The target is the ketoreductase domain of the reducing polyketide synthase grgA from Penicillium sp.: TYLLCGMTGDLGISVCLWMVENGARNVVLTSRNPNISPSVLNYLSHKGATVRPMAVDITNMDSLRSAYNDIKSSMPPVGGVMNAAMVLRDRLFHHLPWEDFAAVLGPKMVGSKNLDELFGNEQLDFFVCFSSTTSIVGSIGQSAYAAANHYMASLVQQRLQRGLAGSVIHIAIL

The starting design is a 65-residue minibinder: MSRKERRRRRQRRQNRAVRLIAEAVADFLREEGEDFGFTDVELIEIELEDDDGDILYIYEIILTR

The predicted pose of the binder on its target:
């Protein structure tokens, strides 16, 4: 089973379809209020996969743990995790003021920490954290490398030090 | 065989899956980017090795207007 957090929009559905076409048979897509078209879910089912949308708030550990226990009892073991809850869609496609960006970023960091804590020392094939902010490559000095990128890199680095999977996919506007 | 070598081998294997995921995301953004005025999508792999020999793979997907 693959757990795709914060991925019930077009990006998440595209990744899910790609995973199913490449052999994934069980995928869980989560967000606080999932709204996935039944026609999309039916299409994925015709590809031979079980795709399950779940309402989950990853910043609420009780919500996250309850969903995980449900998955454990009803689906094959989780073999990989993606978290796109750090992706700020308005930042990617619109100019979001910095103060609004900072106010949203803190709670999303909590969700990433909760996912790491939830899986503890479980071996996963991947644990991918998505981040969106100004490009690292296009930066002059430190201005584009926000505190969020530092937090995500630190979280992933700590997982690697424990012998666990961890990677970052950073989406940036140049 | 060292624990360090086994850990690096695991990291490389896990990165193969992540690279494919990053490529799929970049392809999605190329298709959607025209609607939002982006002219280019570039995928860059960044490999950071720490003092303990662990490799952190960072994929940066750069959207250009």
């Amino acid at each position: 089973t693959y757990l795709l957090c914060g991925m019930t929009g077009d990006l998440g559905i595209s990744v899910c379809l790609w995973m199913v076409e490449n052999g994934a048979r069980n995928v869980v897509l989560t967000s606080r209020n999932p709204n996935i078209s039944p026609s999309v879910l039916n299409y994925l089912s015709h590809k031979g996969a079980t795709v399950r949308p779940m309402a989950v708030d990853i910043t609420n550990m009780d919500s996250l743990r309850s969903a995980y226990n449900d998955i454990k009892s009803s689906m094959p073991p989780v073999g990989g995790v993606m978290n796109a809850a750090m992706v700020l869609r308005d930042r990617l496609f619109h100019h979001l003021p910095w103060e609004d960006f900072a106010a949203v970023l803190g709670p999303k960091m909590v969700g990433s920490k909760n996912l790491d804590e939830l899986f503890g020392n479980e071996q996963l094939d991947f644990f991918v954290c998505f981040s969106s902010t100004t490009s690292i490559v296009g930066s002059i000095g430190q201005s584009a490398y926000a505190a969020a990128n530092h937090y995500m890199a630190s979280l992933v680095q700590q997982r690697l030090q424990r012998g666990l999977a961890g990677s970052v996919i950073h989406i940036a506007i140049l | 065989m060292s624990r360090k070598e086994r850990r690096r081998r695991r990291q490389r294997r896990q990165n193969r899956a992540v690279r494919l995921i990053a490529e799929a995301v970049a392809d999605f953004l190329r298709e959607e980017g025209e609607d939002f005025g982006f002219t280019d999508v570039e995928l860059i792999e960044i490999e950071l090795e720490d003092d303990d020999g662990d490799i952190l793979y960072i994929y940066e997907i750069i959207l250009t207007r």

The binder's helix lies across a largely hydrophobic surface that includes target Leu11, Trp18, Met82, Phe126 and Phe130. Its second strand pairs with the target through backbone hydrogen bonds to target Val168, His170, Ala172 and Leu174.

Every structure and every effect on binding described here comes from computation, not experiment. Each variant mutates the best binder so far, called the reference, and is compared with it.

## Variant 1: position 55

This variant has phenylalanine in place of Ile55, a second-strand residue that only grazes target Leu160. The predicted result is a neutral change. The ring makes equally little contact, probably leaving its extra surface unused. The starting design remains the reference.

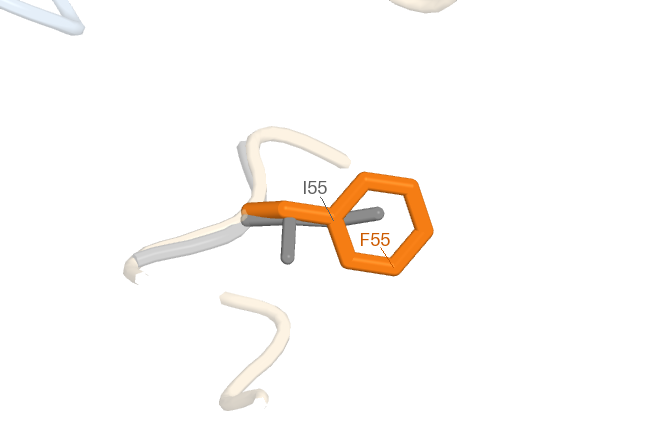
Phenylalanine (orange) in place of Ile55 (gray), with no target residue (blue in the close-ups) near enough to draw. In every panel, a dashed line is a polar contact in that particular model; the description keeps to bonds found in a majority of the models.

## Variant 2: positions 10 and 65

Here asparagine stands in place of helical Arg10, which brushes target Gln123 and Gly163, and methionine in place of terminal Arg65, which brushes target Phe93 and His95. Predicted binding is essentially no different from the reference. Asn10 has no stable partner, while Met65 rests on target Ile173. Gains and losses elsewhere may cancel, and neither mutation is kept.

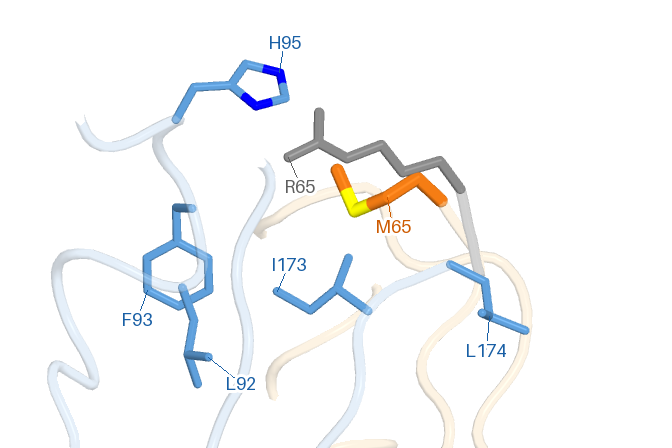
Methionine in place of Arg65, with target Phe93, His95 and Ile173.

## Variant 3: position 28

Methionine goes in place of Phe28, a helix residue lying against target Asp10, Leu11 and Ser14. With this mutation, the binder is expected to track the reference closely. The flexible chain leaves target Asp10 and reaches target Val15 and Trp18, apparently an even trade. Phe28 stays.

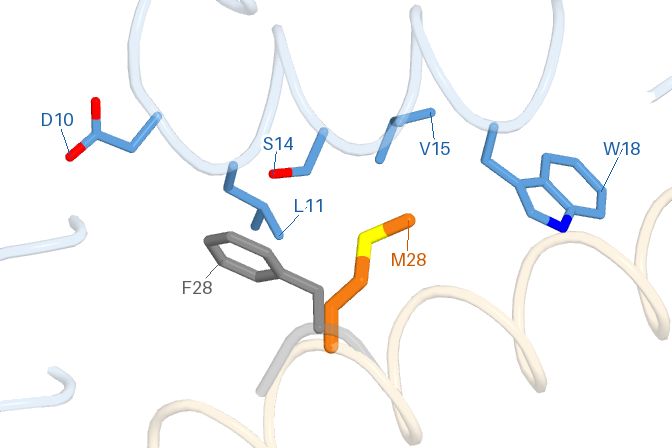
Methionine in place of Phe28, with target Asp10, Leu11, Ser14, Val15 and Trp18.

## Variant 4: position 60

Next is glutamine in place of Glu60, a second-strand residue that touches target Ile136 and hydrogen-bonds to its backbone. The substitution slightly enhances predicted affinity. Gln60 lies against target His170 instead, and a neutral amide may be easier to bury here than a charged carboxylate. This becomes the reference.

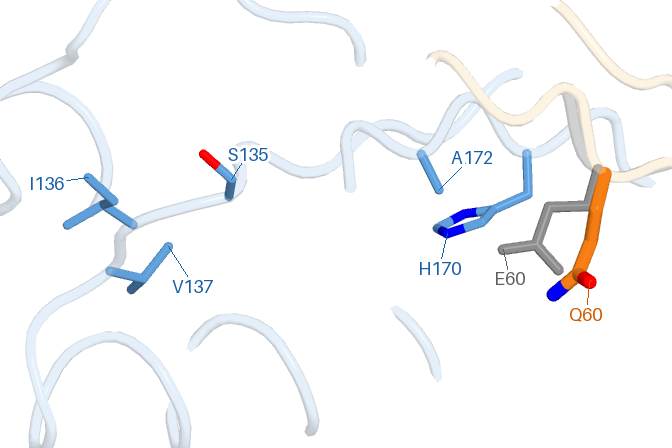
Glutamine in place of Glu60, with target Ile136 and His170.

## Variant 5: position 59

Histidine goes in place of Tyr59, which pairs through its backbone with target Val168 and His170 and touches target Ile169. The prediction is that this variant binds better, and it becomes the reference. His59 makes the same contacts, so they do not explain the gain, although binder Asp54 does return to target Leu160.

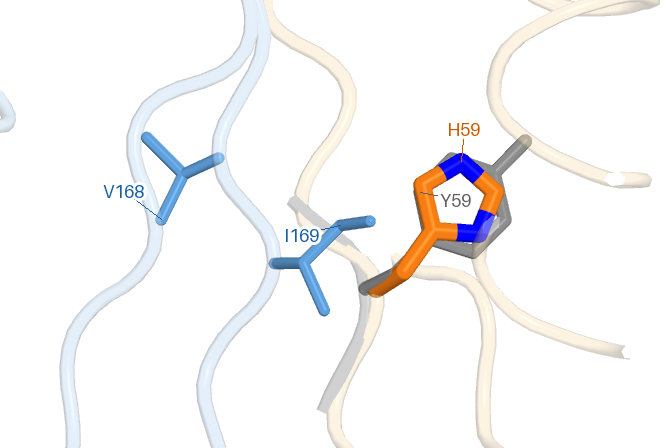
Histidine in place of Tyr59, with target Val168 and Ile169.

## Variant 6: positions 28, 29 and 52

The helix receives tyrosine in place of Phe28, which contacts target Asp10, Leu11 and Ser14, and phenylalanine in place of Leu29, which contacts target Ile171. A loop receives glutamine in place of Asp52, which grazes target Gln161. This binder is predicted to outbind the reference, and all three mutations carry forward.

Each new residue keeps its predecessor's partners. Phe29 may cover target Ile171 more fully, and the Tyr28 hydroxyl may suit its partly polar surroundings, but no single mutation can be credited.

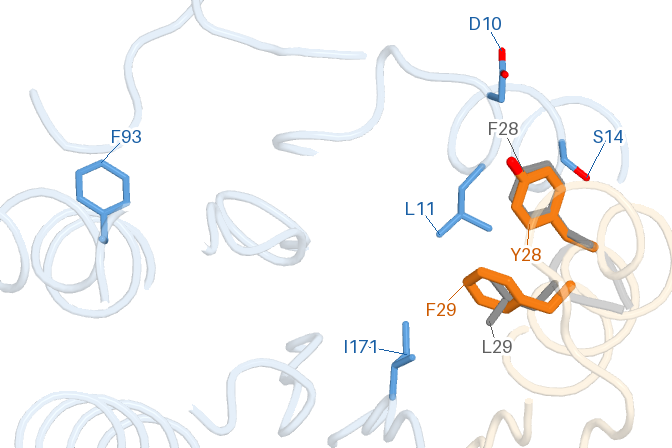
Tyrosine in place of Phe28 and phenylalanine in place of Leu29, with target Asp10, Leu11, Ser14 and Ile171.

## Variant 7: positions 7, 11 and 50

This variant has histidine in place of Arg7 and serine in place of Gln11 on the helix, plus tyrosine in place of Asp50 on the first strand. Arg7 hydrogen-bonds to the backbone of target Leu160 and Gln161, Gln11 touches target Leu160, and Asp50 skims target Gln161. Overall, the computed change is neutral.

His7 and Ser11 hold no lasting contacts, while Tyr50 meets target Gln157, perhaps helping to offset the losses. The reference stands.

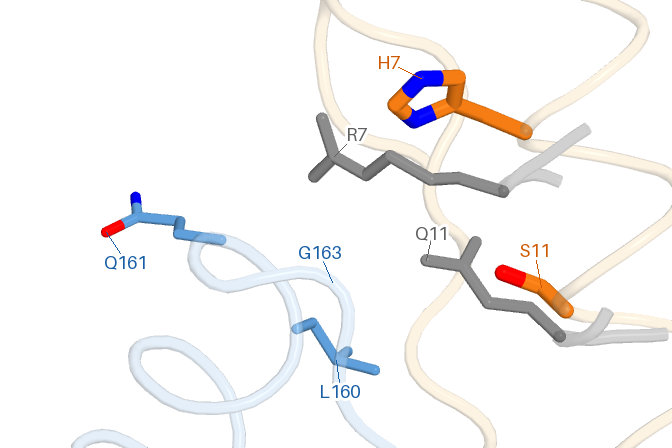
Histidine in place of Arg7 and serine in place of Gln11, with target Leu160, Gln161 and Gly163.

## Variant 8: position 65

Glutamine goes in place of Arg65, whose positive charge sits near target Arg91. The variant is about equal to the reference in modelled binding and is not kept. Gln65 settles on target Ile173 and removes the like-charge pairing, suggesting that repulsion at this chain end costs little.

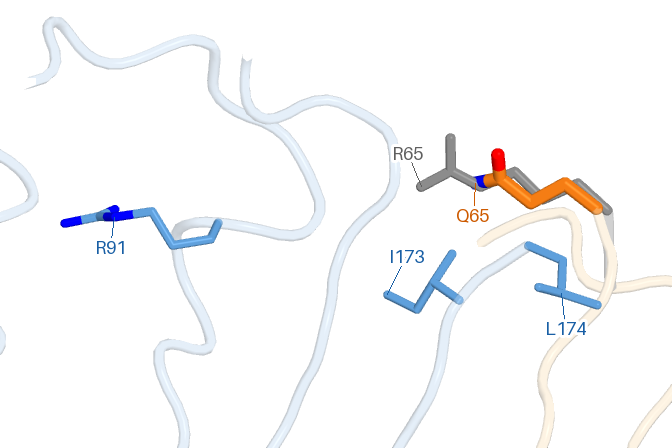
Glutamine in place of Arg65, with target Arg91, Ile173 and Leu174.

## Variant 9: positions 25, 38 and 65

Tyrosine goes in place of helical Val25, which sits on target Leu11 and Phe130. With it come arginine in place of loop residue Phe38, which skims target Ile173, and valine in place of Arg65, near target Arg91. With these included, the binder is expected to underperform the reference, so they are dropped.

Tyr25 additionally reaches target Met7 and Val15, Arg38 finds no stable partner, and Val65 makes only glancing contact. Binder Ile21 loses target Trp18 and Ile169, so the bulky tyrosine may unseat the helix, though the other mutations could also be responsible.

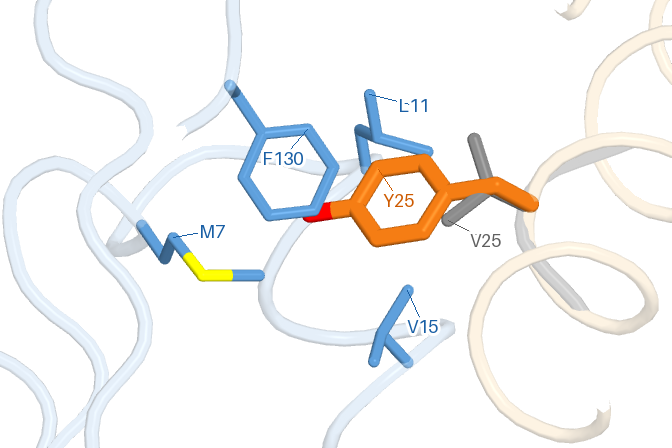
Tyrosine in place of Val25, with target Met7, Leu11, Val15 and Phe130.

## Variant 10: positions 10, 14 and 59

The helix takes leucine in place of Arg10, which hydrogen-bonds to the backbone of target Gly163, and arginine in place of Gln14, which touches target Ala165. The second strand takes glutamine in place of His59, which pairs with the target strand and touches target Ile169. Together the substitutions enhance predicted affinity and give a new reference.

Arg14 keeps target Ala165, meets target Asp125, and hydrogen-bonds to target Gln123 and the backbone of target Leu124. Leu10 disengages, and Gln59 retains only the backbone pairing. A long, positive hydrogen-bond donor plausibly suits this aspartate-bearing loop, but its contribution is not isolated.

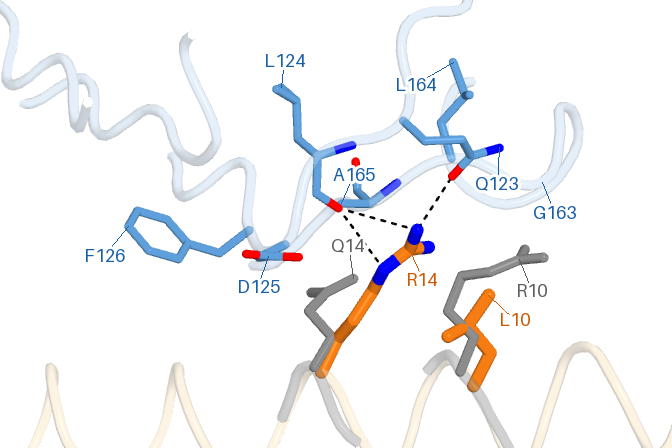
Arginine in place of Gln14 and leucine in place of Arg10, with target Gln123, Leu124, Asp125, Gly163 and Ala165.

## Variant 11: position 22

Tryptophan goes in place of Ala22, whose methyl group points from the helix onto target Ile169. The prediction here is worse binding, so alanine stays. Trp22 finds no additional partner, and binder Val18 loses target Val128. The large ring probably keeps the helix from seating closely.

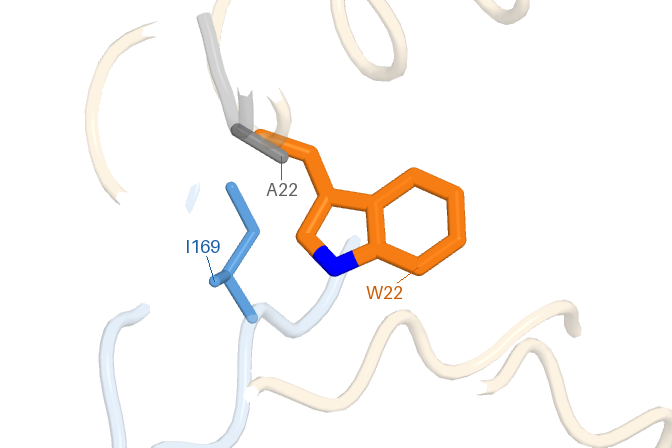
Tryptophan in place of Ala22, with target Ile169.

## Variant 12: position 65

Glutamine again goes in place of Arg65, which in this reference lightly brushes target Leu92, Phe93, Ile173 and Leu174. The binder roughly matches the reference in computed binding. Gln65 rests on target Ile173 and pairs through its backbone with target Leu174, but contacts at a possibly mobile terminus seem to add little. Arg65 stays.

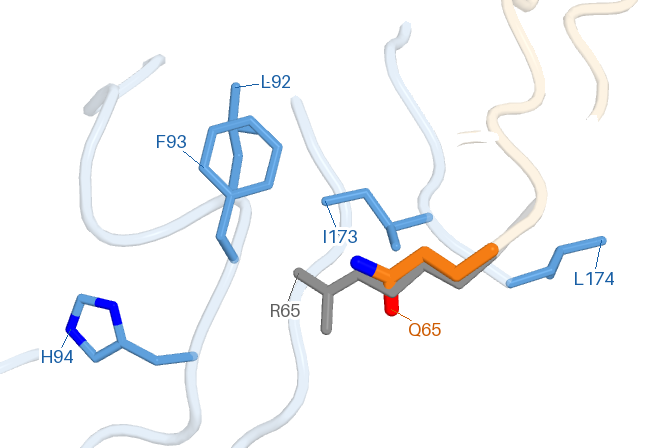
Glutamine in place of Arg65, with target Leu92, Phe93, Ile173 and Leu174.

## Variant 13: positions 21 and 65

This variant has phenylalanine in place of helical Ile21, which nestles against target Met82, Phe126 and Ile169, and tryptophan in place of the loosely engaged Arg65. The predicted result is a setback, and neither is kept.

Phe21 trades target Phe126 for target Val15 and Phe130, while Trp65 spreads over target His94, Ile136, Ile173 and Leu174. Binder Val25 loses target Leu11, hinting at crowding beneath the helix, though either mutation could be the cause.

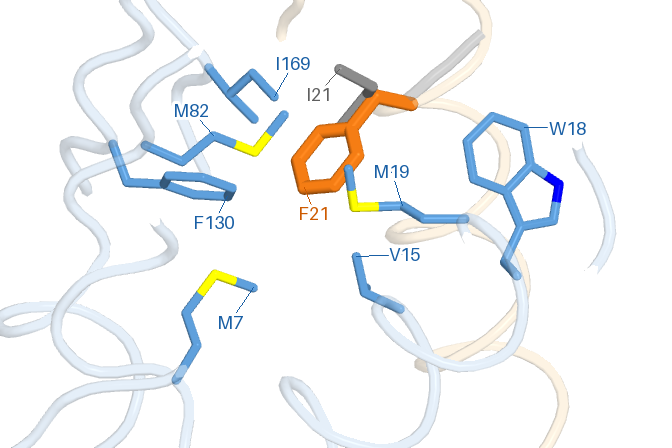
Phenylalanine in place of Ile21, with target Val15, Met82, Phe130 and Ile169.

## Variant 14: positions 38 and 65

Isoleucine goes in place of Phe38, a loop residue now resting on target Phe93, and glutamine in place of Arg65, which still only brushes the target. The variant is predicted to be a slightly stronger binder and becomes the reference.

Ile38 has no lasting target contact, while Gln65 again engages target Ile173 and Leu174. Since Gln65 alone is neutral, Ile38 appears to make the difference, by itself or in combination. The contacts do not show why.

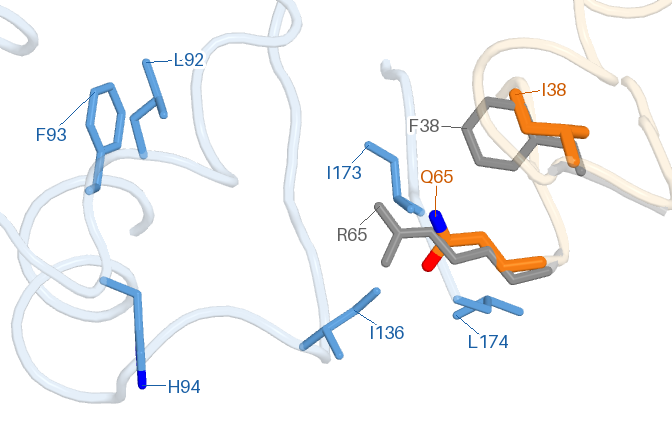
Glutamine in place of Arg65 and isoleucine in place of Phe38, with target Phe93, Ile173 and Leu174.

## The resulting design

Variant 14 is the best design overall: MSRKERRRRLQRRRNRAVRLIAEAVADYFREEGEDFGITDVELIEIELEDDQGDILYIQQIILTQ

It carries Leu10, Arg14, Tyr28, Phe29, Ile38, Gln52, Gln59, Gln60 and Gln65. Its predicted binding is far better than the starting design's, with moderate confidence in the modelled interface.

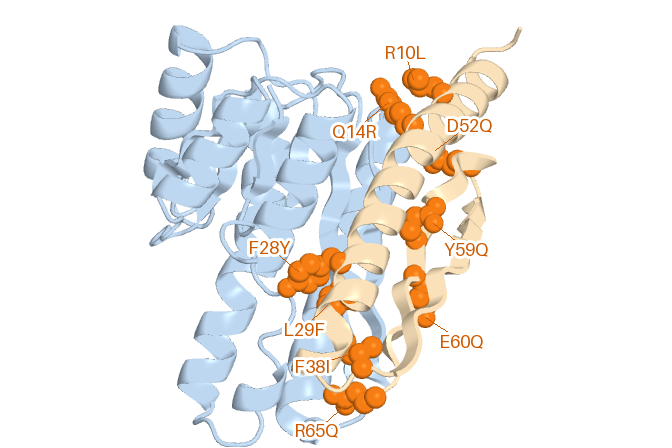
The final complex, with the target pale blue, the binder pale orange and the side chains that differ from the start as orange spheres.

Against this target, the predictions favor a closely seated hydrophobic helix beside a paired strand. Binder Val18, Ile21, Ala22 and Val25 supply modestly sized aliphatic side chains, and aromatic rings fit farther along at positions 28 and 29. Binder positions 57, 59, 61, 63 and 65 pair through their backbones with the target strand from Val168 to Leu174. Histidine is favored over tyrosine at 59, where glutamine also fits, and neutral glutamine is slightly favored over glutamate at 60. Arginine at 14 appears to suit the target loop around Asp125, although that evidence comes from combined mutations.

The predictions argue against large aromatics at binder positions 21, 22 and 25, most directly at 22, where the mutation is tested alone. They also give little reason to pursue extra contacts at position 65 alone.